# An antibody Fv against an anti-sigma factor antagonist

The binder covers a mostly helical surface on an anti-sigma factor antagonist from Streptosporangiales. Arginines lie among leucines and an isoleucine along the helices, while neighboring loops supply aspartates and phenylalanines. All structures and binding outcomes here are computed predictions, not measurements.

Target: MTLIDTAPLGGATASAPAGSALTLIHLCGDIDIFTTSQLRQRLLDALDYSTGLLVLNLSQVTFCGAGGLGVLIGVQGRARARGITLALTGVPLRVARLLRITGLDRRLPIMA

Starting binder: VH: QVQLVQSGAEVKKPGSSVKVSCKASGGSISYQAVSWVRQAPGQGLEYLGEVYPLFDATNYNKKFKGRVTITADKSTSTAYMELSSLRSEDTAVYYCARDASPNDKPLTGSTYWGQGTMVTVSS VL: DVVMTQSPLSLPVTLGQPASISCRSSQSVDESNGLTILNWFQQRPGQSPRRLIYKISNRASGVPDRFSGSGSGTDFTLKISRVEAEDVGVYYCMQETLYLDTFGQGTKLEIK

Co-folded model of the target and the binder:
Amino acid sequence: MTLIDTAPLGGATASAPAGSALTLIHLCGDIDIFTTSQLRQRLLDALDYSTGLLVLNLSQVTFCGAGGLGVLIGVQGRARARGITLALTGVPLRVARLLRITGLDRRLPIMA
Amino acid sequence: QVQLVQSGAEVKKPGSSVKVSCKASGGSISYQAVSWVRQAPGQGLEYLGEVYPLFDATNYNKKFKGRVTITADKSTSTAYMELSSLRSEDTAVYYCARDASPNDKPLTGSTYWGQGTMVTVSS
Amino acid sequence: DVVMTQSPLSLPVTLGQPASISCRSSQSVDESNGLTILNWFQQRPGQSPRRLIYKISNRASGVPDRFSGSGSGTDFTLKISRVEAEDVGVYYCMQETLYLDTFGQGTKLEIK
């Protein structure tokens, strides 16, 4: 099963105005090793459209596998270098528990 | 499909330690939490903690703080639970468990459970 | 810490009759943010537990439709519309939180 954005893909990220303060991306399915490079590239592309806040909605993600959190941390570092905040919303309980255990919730703020 | 197979029953003296293994066959343990739950004879279920093998991250029930160590070996697809300073009230069946995921092509909401390992602590 | 209180603790039932098991949590289950989840488990004699219900009312795959879950806030109910011989066992509610999993004391269902 491949991770894909369930929103209109071009509409959710490509339709954002240039220099938008908010960019929202919906993730779905399983984040696994076969989708990690695709996820990374899409998030890096989204940074080109965002000037303030990049929000990832995880409400449709059933679990986050091996490379998923690593990708998010890598992208968070790139976003920070550009003055962009990377934040999460709709975080499944099992993902939220893992973020707490690892301390990554301090680097990847969760929006209510 | 995925099966969790646990090590055999153990008889231990108070003050000693026990280490129970939980090996996954037909799948990997790397990508999901492996949880440990125990059940004393005639009593209910009690959560001990879990390990996230990829992150080498653990979460423990604070009731057992300092006595429980949960680890995983991804290369052998095996999780371990070690309980130290054993007491008679630690006599229980110990289970490992892992939720099914879509990548296992499992049924929604399902959980894989080991068969249980009886640990008896007696003087 | 969360405390889960089940009632009754022993439930003798005639075959073919309905059964109802109550569970009260000391901490509210707030489905809106997904930070706590209410489950029901079944343990048949001599077997490992299995999940029956997740997220208050969703049956796990393979669970017969005579099992249903309901409730909100702190009060939850598992119902069996018509008890069958295979339903003998102990039933547990369980709440997942950011910190740990907490089980109720269990309800032993027996055929009288």
């Amino acid at each position: 099963m491949t991770l894909i954005d369930t929103a209109p893909l071009g509409g959710a990220t490509a339709s954002a105005p240039a220099g938008s303060a908010l960019t929202l991306i919906h993730l779905c399915g399983d984040i696994d090793i076969f989708t990690t490079s695709q996820l990374r590239q899409r998030l890096l592309d989204a940074l080109d459209y965002s000037t303030g806040l990049l929000v990832l909605n995880l409400s449709q993600v059933t679990f986050c596998g091996a490379g998923g959190l690593g990708v998010l941390i890598g992208v968070q570092g790139r976003a920070r270098a550009r003055g962009i905040t990377l934040a999460l919303t709709g975080v499944p309980l099992r993902v939220a528990r893992l973020l707490r255990i690892t301390g990554l919730d301090r680097r990847l703020p969760i929006m209510a | 499909q995925v099966q969790l197979v646990q090590s055999g029953a153990e008889v231990k003296k108070p003050g000693s330690s026990v280490k129970v293994s939980c090996k996954a066959s037909g799948g990997s343990i790397s990508y999901q939490a492996v949880s440990w739950v125990r059940q004393a004879p005639g009593q209910g279920l009690e959560y001990l903690g879990e390990v996230y093998p990829l992150f080498d991250a653990t979460n423990y029930n604070k009731k057992f703080k300092g006595r429980v160590t949960i680890t995983a070996d991804k290369s052998t697809s095996t999780a371990y639970m070690e309980l130290s300073s054993l007491r008679s009230e630690d006599t229980a069946v110990y289970y490992c468990a892992r939720d099914a995921s879509p990548n296992d092509k499992p049924l929604t909401g399902s959980t894989y459970w080991g068969q249980g390992t009886m640990v008896t602590v007696s003087s | 810490d969360v405390v889960m209180t089940q009632s009754p603790l022993s439930l003798p039932v005639t075959l073919g009759q309905p059964a109802s098991i109550s569970c009260r949590s000391s901490q509210s289950v707030d489905e809106s943010n997904g930070l706590t989840i209410l489950n029901w488990f079944q343990q048949r004699p001599g077997q490992s537990p299995r999940r029956l219900i997740y997220k208050i009312s969703n049956r796990a795959s393979g669970v017969p439709d005579r099992f249903s879950g309901s409730g909100s806030g702190t009060d939850f109910t598992l119902k069996i519309s018509r008890v069958e011989a295979e339903d003998v066992g102990v039933y547990y509610c369980m709440q997942e939180t950011l910190y740990l999993d907490t089980f109720g004391q269990g309800t032993k269902l027996e055929i009288k």

Binder residues are marked HC (heavy chain) or LC (light chain), and unmarked residues belong to the target. Numbering runs sequentially along each chain. Each variant is built on and compared with the reference, the best design so far.

## CDR-H3 and the light-chain loops

HC N103L with LC I37L is predicted to bind far worse than the starting reference. HC Asn103, in CDR-H3, only grazes Asp32, while LC Ile37, in CDR-L1, rests against Leu93. The variant cannot be placed reliably on the target, so its contacts offer no explanation, and neither change can be blamed alone. Both are dropped.

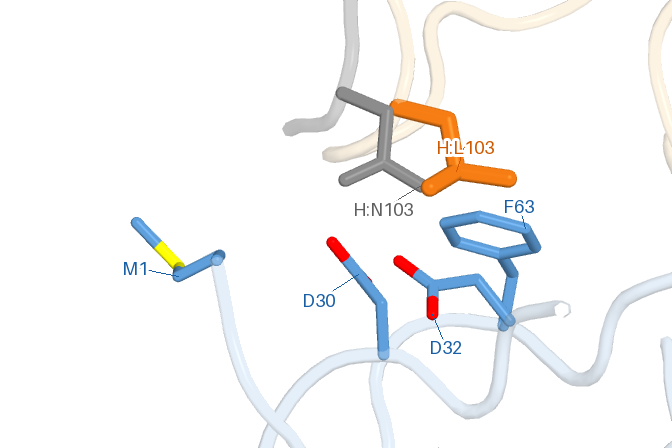
HC N103L overlaid on the reference pose near Asp30, Asp32 and Phe63, with the old side chain gray, the new one orange and target residues blue. Throughout, dashed lines are the polar contacts of just the one model drawn; the text follows the consensus of the predictions, so the two can differ.

The LC D101V variant is expected to bind less tightly than the reference. LC Asp101, in CDR-L3, forms a salt bridge with Arg97. The variant's pose is uncertain, but valine has no charge to offer an arginine, which plausibly explains the decline. The aspartate stays.

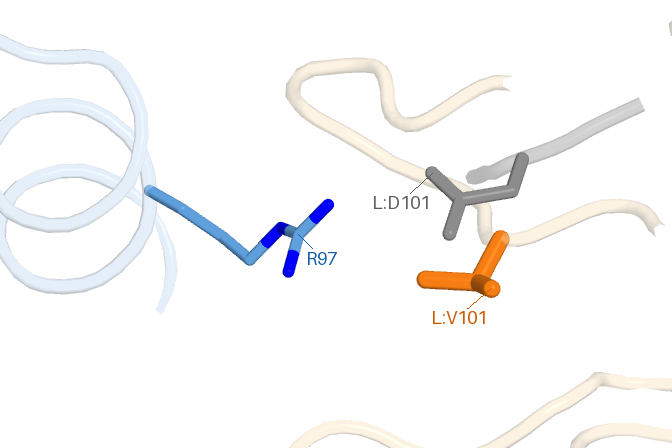
LC D101V beside Arg97.

In silico, HC N103R improves affinity over the reference. Where asparagine hardly reaches Asp32, the longer arginine lies against Phe34, and elsewhere HC Tyr52 gains a hydrogen bond to the Arg94 backbone. Extra reach probably helps, and a positive charge should suit this acidic loop. This variant becomes the reference.

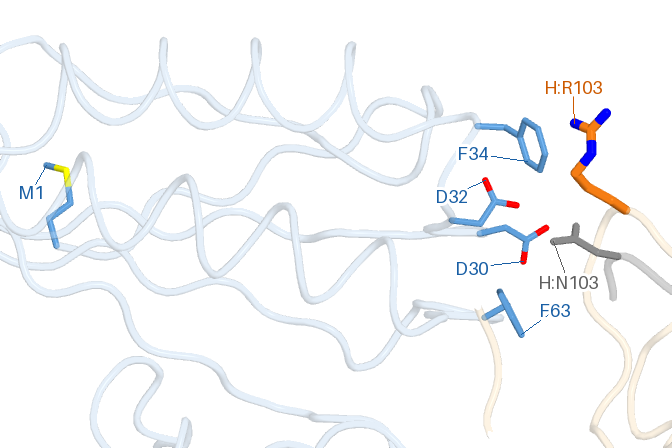
HC N103R near Asp30, Asp32, Phe34 and Phe63.

## Around the target's loops

Pairing HC L54E with LC T97D raises predicted affinity. In CDR-H2, HC Leu54 touches Ala66; glutamate keeps that contact, adds Gly65 and hydrogen-bonds to the Ala66 backbone. Exposed backbone amides at the start of a helix often make good partners for a carboxylate. LC position 97, in CDR-L3, bonds to Arg97 through its backbone before and after. The contacts point toward the HC change, but neither is tested alone. Both are carried forward.

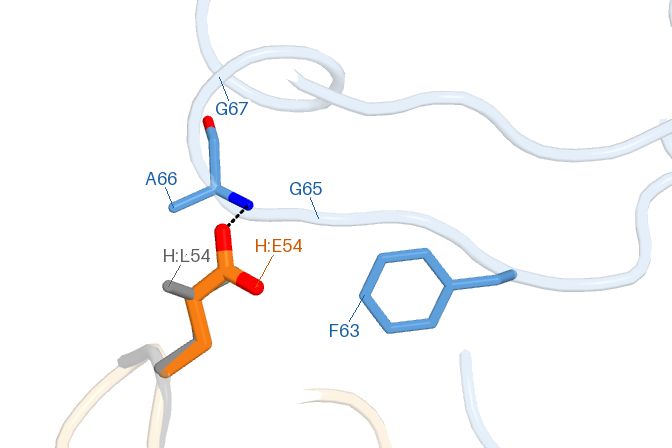
HC L54E near Gly65, Ala66 and Gly67, with the old binder overlaid on the new pose.

HC R103L with LC L35Q is computed to be unfavorable. In the current reference, HC Arg103 forms salt bridges with Asp30 and Asp32, whereas leucine merely brushes Asp30. In CDR-L1, LC Leu35 has faint contacts with Val91, Leu93 and Ala96, and glutamine has similarly faint ones with Leu93 and Ile110. Lost charge pairing is the likelier cause, though both changes may contribute. Neither is kept.

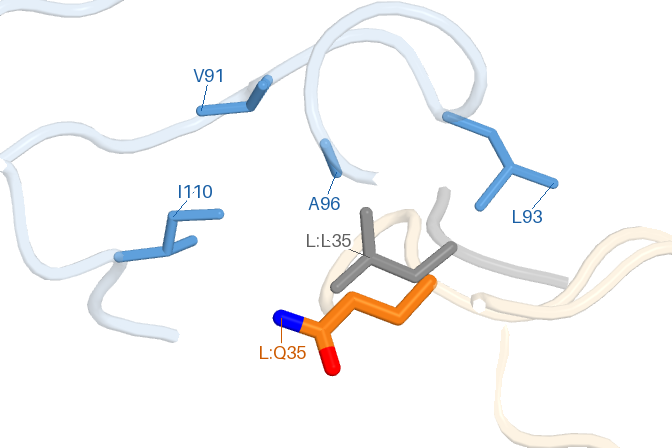
LC L35Q among Val91, Leu93, Ala96 and Ile110.

## The arginine-bearing helix

Relative to the reference, HC D99N seems to leave predicted binding unaffected. HC Asp99, in CDR-H3, makes a salt bridge with Arg94, which the similarly sized but neutral asparagine scarcely contacts. Arg94 also pairs with HC Glu50 and LC Glu96, so this particular partner may be dispensable. The reference stands.

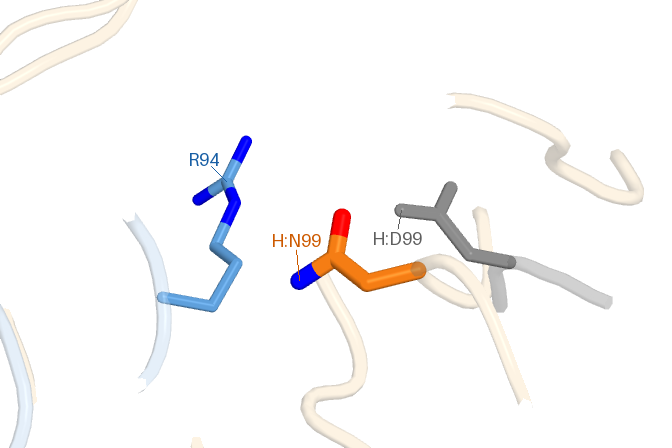
HC D99N beside Arg94.

For LC Y99F, the prediction is no real difference. Tyrosine and phenylalanine at this CDR-L3 position both lean on Arg100, suggesting that the ring makes the contact and the hydroxyl adds little. Tyrosine is retained.

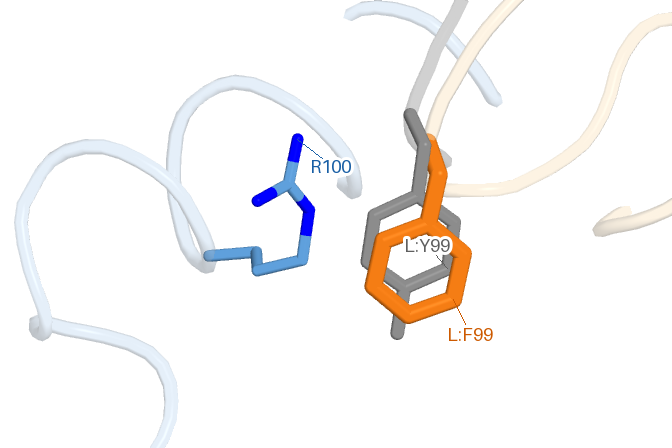
LC Y99F beside Arg100.

With HC E50A and LC L98V, the modeled complex is less tightly bound than the reference. HC Glu50, in CDR-H2, forms salt bridges with Arg94 and Arg97, while alanine makes no lasting contact. Valine at LC position 98 preserves leucine's Ala96 contact and backbone hydrogen bond to Arg100, and adds Leu93.

The effects spread. HC Phe55 gains contact with Thr102, but HC Pro102 leaves Thr62, and Arg94 loses both its hydrogen bond from HC Tyr52 and its salt bridge with LC Glu96. A disrupted polar network is a reasonable explanation, although the two changes cannot be separated. Both are discarded.

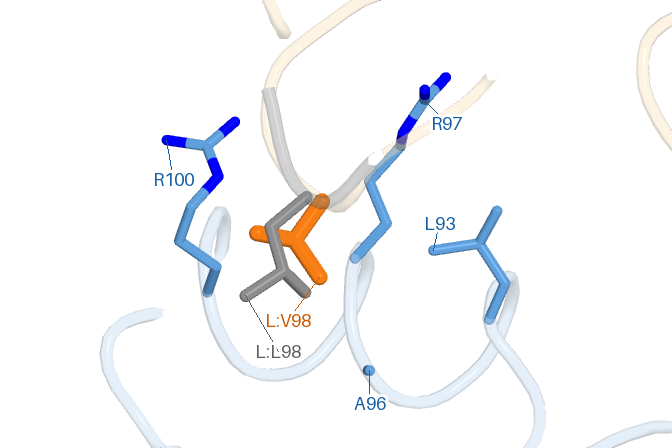
LC L98V near Leu93, Ala96, Arg97 and Arg100.

LC T36S with LC L100Q gives a computed affinity on par with the reference. LC position 36, in CDR-L1, has no consistent target contact as threonine or serine. LC position 100, in CDR-L3, hydrogen-bonds to Arg97 through its backbone, which glutamine supplies just as leucine does. Neither change is adopted.

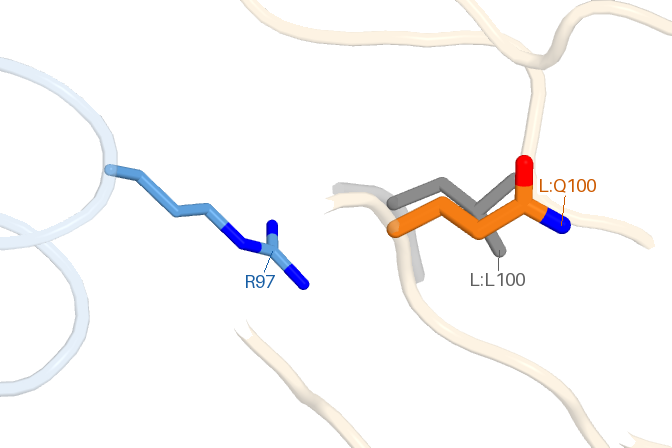
LC L100Q beside Arg97.

HC S35T with HC Y52A brings a decline in predicted affinity. In CDR-H1, threonine loses the marginal contact that HC Ser35 has with Arg94. In CDR-H2, HC Tyr52 covers Leu98 and Ile101 while bonding to the Arg94 backbone; alanine only skims Leu98.

Elsewhere, HC Gln32 gains contact with Phe63, HC Ala57 meets Ile101, and HC Phe55 trades Gly65 for Thr102, while HC Glu50 loses its salt bridge to Arg94. These adjustments probably fail to replace the ring and its hydroxyl, though HC S35T may share the cost. The reference is unchanged.

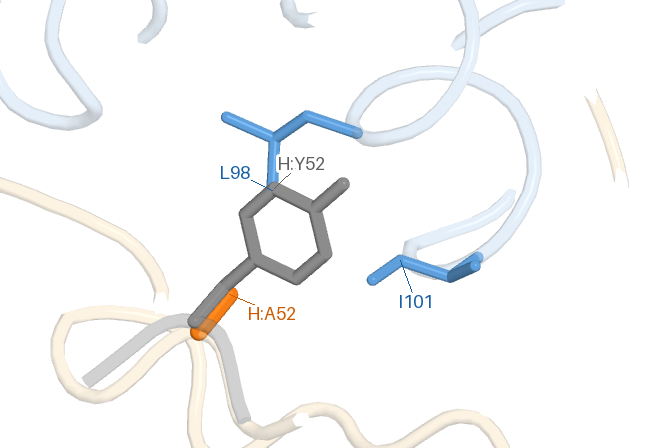
HC Y52A near Leu98 and Ile101, with the old binder overlaid on the new pose.

HC N59L with LC L100S is predicted to be favorable. HC Asn59, in CDR-H2, hydrogen-bonds to Arg100 and touches Ile101. Leucine gives up that bond but nestles against both Ile101 and Arg97, whose long hydrocarbon stem offers a nonpolar surface. Serine at LC position 100 maintains the backbone bond to Arg97.

The gain comes even though LC Arg51, in the framework, now sits near the like-charged Arg94. Improved packing by the leucine is a plausible reason, but no variant isolates it. Both changes enter the reference.

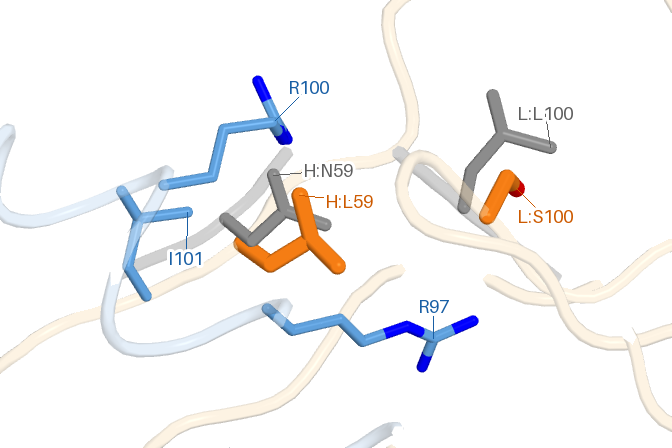
HC N59L and LC L100S near Arg97, Arg100 and Ile101.

## CDR-H1 and its neighbors

HC A33P appears to leave modeled complex formation much as it is. In CDR-H1, proline makes fuller contact with Arg94 than the glancing one alanine manages, yet the added packing brings no evident benefit. Alanine stays.

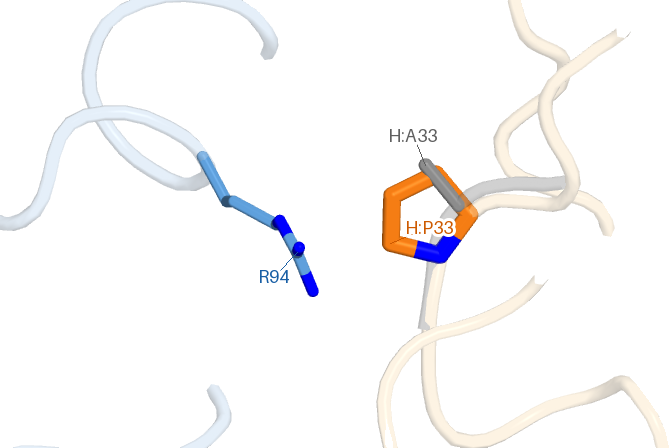
HC A33P beside Arg94.

HC Y31M with LC S100R makes no appreciable difference to the prediction. HC Tyr31, in CDR-H1, now rests on Phe63, and methionine does likewise, so an aromatic ring seems unnecessary. At LC position 100, even arginine preserves the backbone bond to Arg97, consistent with a site that is largely indifferent to its side chain. Neither change is kept.

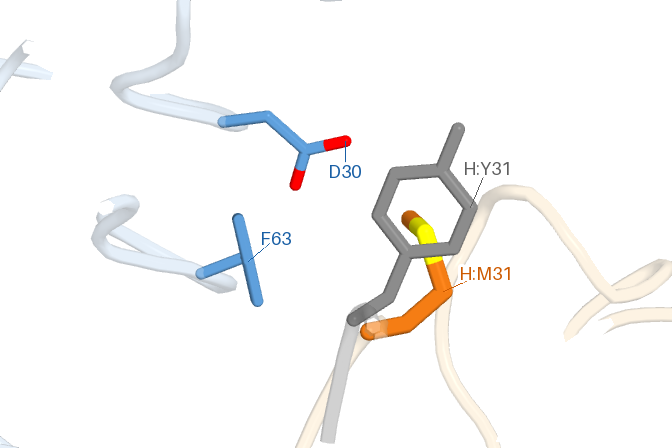
HC Y31M near Asp30 and Phe63.

The variant carrying HC Y52W and HC R103N is expected to bind less tightly than the reference. Tryptophan still meets Arg94 and Leu98, but lacks tyrosine's Ile101 contact and its hydrogen bond to the Arg94 backbone. Asparagine replaces the salt bridges to Asp30 and Asp32 with a slight touch on Asp30, and HC Glu50 stops packing against Arg97. Either change could account for the decline, and both are dropped.

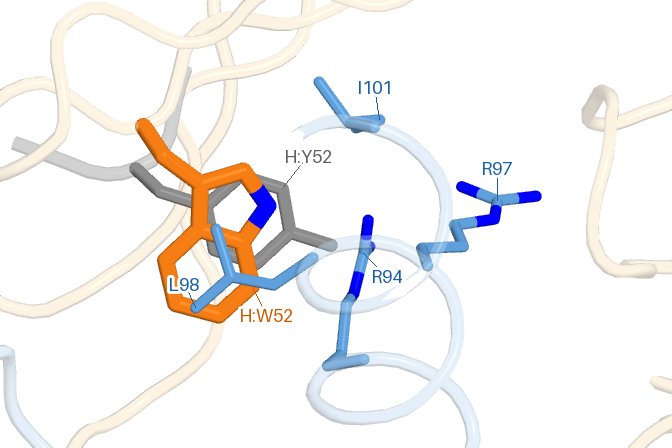
HC Y52W among Arg94, Arg97, Leu98 and Ile101.

In silico, HC A33P with LC I37V roughly matches the reference's affinity. Proline again presses against Arg94, while shortening LC Ile37 to valine loosens its contact with Leu93. Since the proline alone is neutral, the lost methyl group probably matters little. Neither change is carried forward.

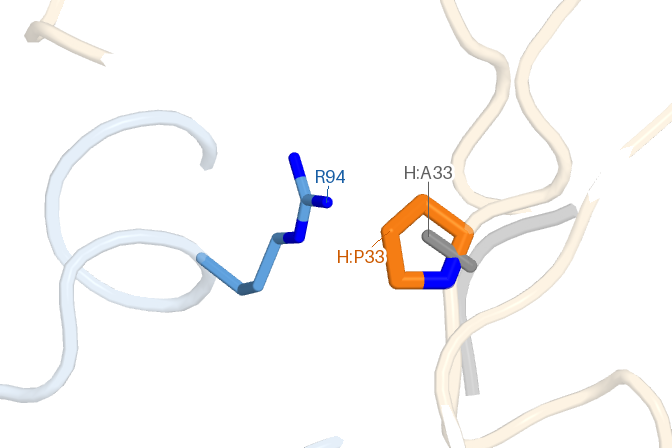
HC A33P next to Arg94.

## The whole interface

The best design carries HC L54E, HC N59L, HC N103R, LC T97D and LC L100S. It is predicted to bind far better than the start, with moderate confidence in its modeled interface.

Best design: VH: QVQLVQSGAEVKKPGSSVKVSCKASGGSISYQAVSWVRQAPGQGLEYLGEVYPEFDATLYNKKFKGRVTITADKSTSTAYMELSSLRSEDTAVYYCARDASPRDKPLTGSTYWGQGTMVTVSS VL: DVVMTQSPLSLPVTLGQPASISCRSSQSVDESNGLTILNWFQQRPGQSPRRLIYKISNRASGVPDRFSGSGSGTDFTLKISRVEAEDVGVYYCMQEDLYSDTFGQGTKLEIK

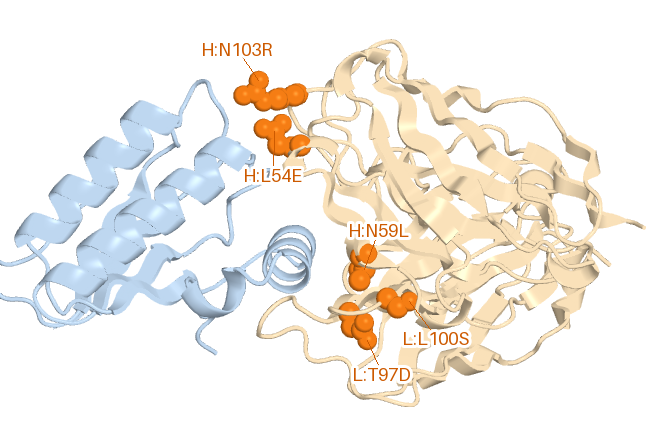
The whole complex, with the target pale blue, the binder pale orange and side chains that differ from the start shown as orange spheres.

The predictions favor a binder that complements both charged regions of this target. Facing Asp30 and Asp32, they prefer arginine at HC position 103, the only gain traced to a single change. Facing Arg94 and Arg97, they prefer acids, most clearly LC Asp101 and probably HC Glu50. LC Glu96 joins this network but is never varied, while HC Asp99 can lose its charge without evident cost.

Around Leu98 and Ile101, the favored arrangement is tyrosine at HC position 52, which combines packing with a hydrogen bond, and leucine at HC position 59. Glutamate at HC position 54 appears to suit the Ala66 backbone. These preferences are inferred from paired changes.

There is more latitude at LC position 100, which binds through its backbone, and similar hydrophobic side chains are tolerated at HC position 31 and LC position 99. The predictions argue against replacing the main charged partners with nonpolar residues and, more tentatively, against exchanging HC Tyr52 for a much smaller or bulkier side chain.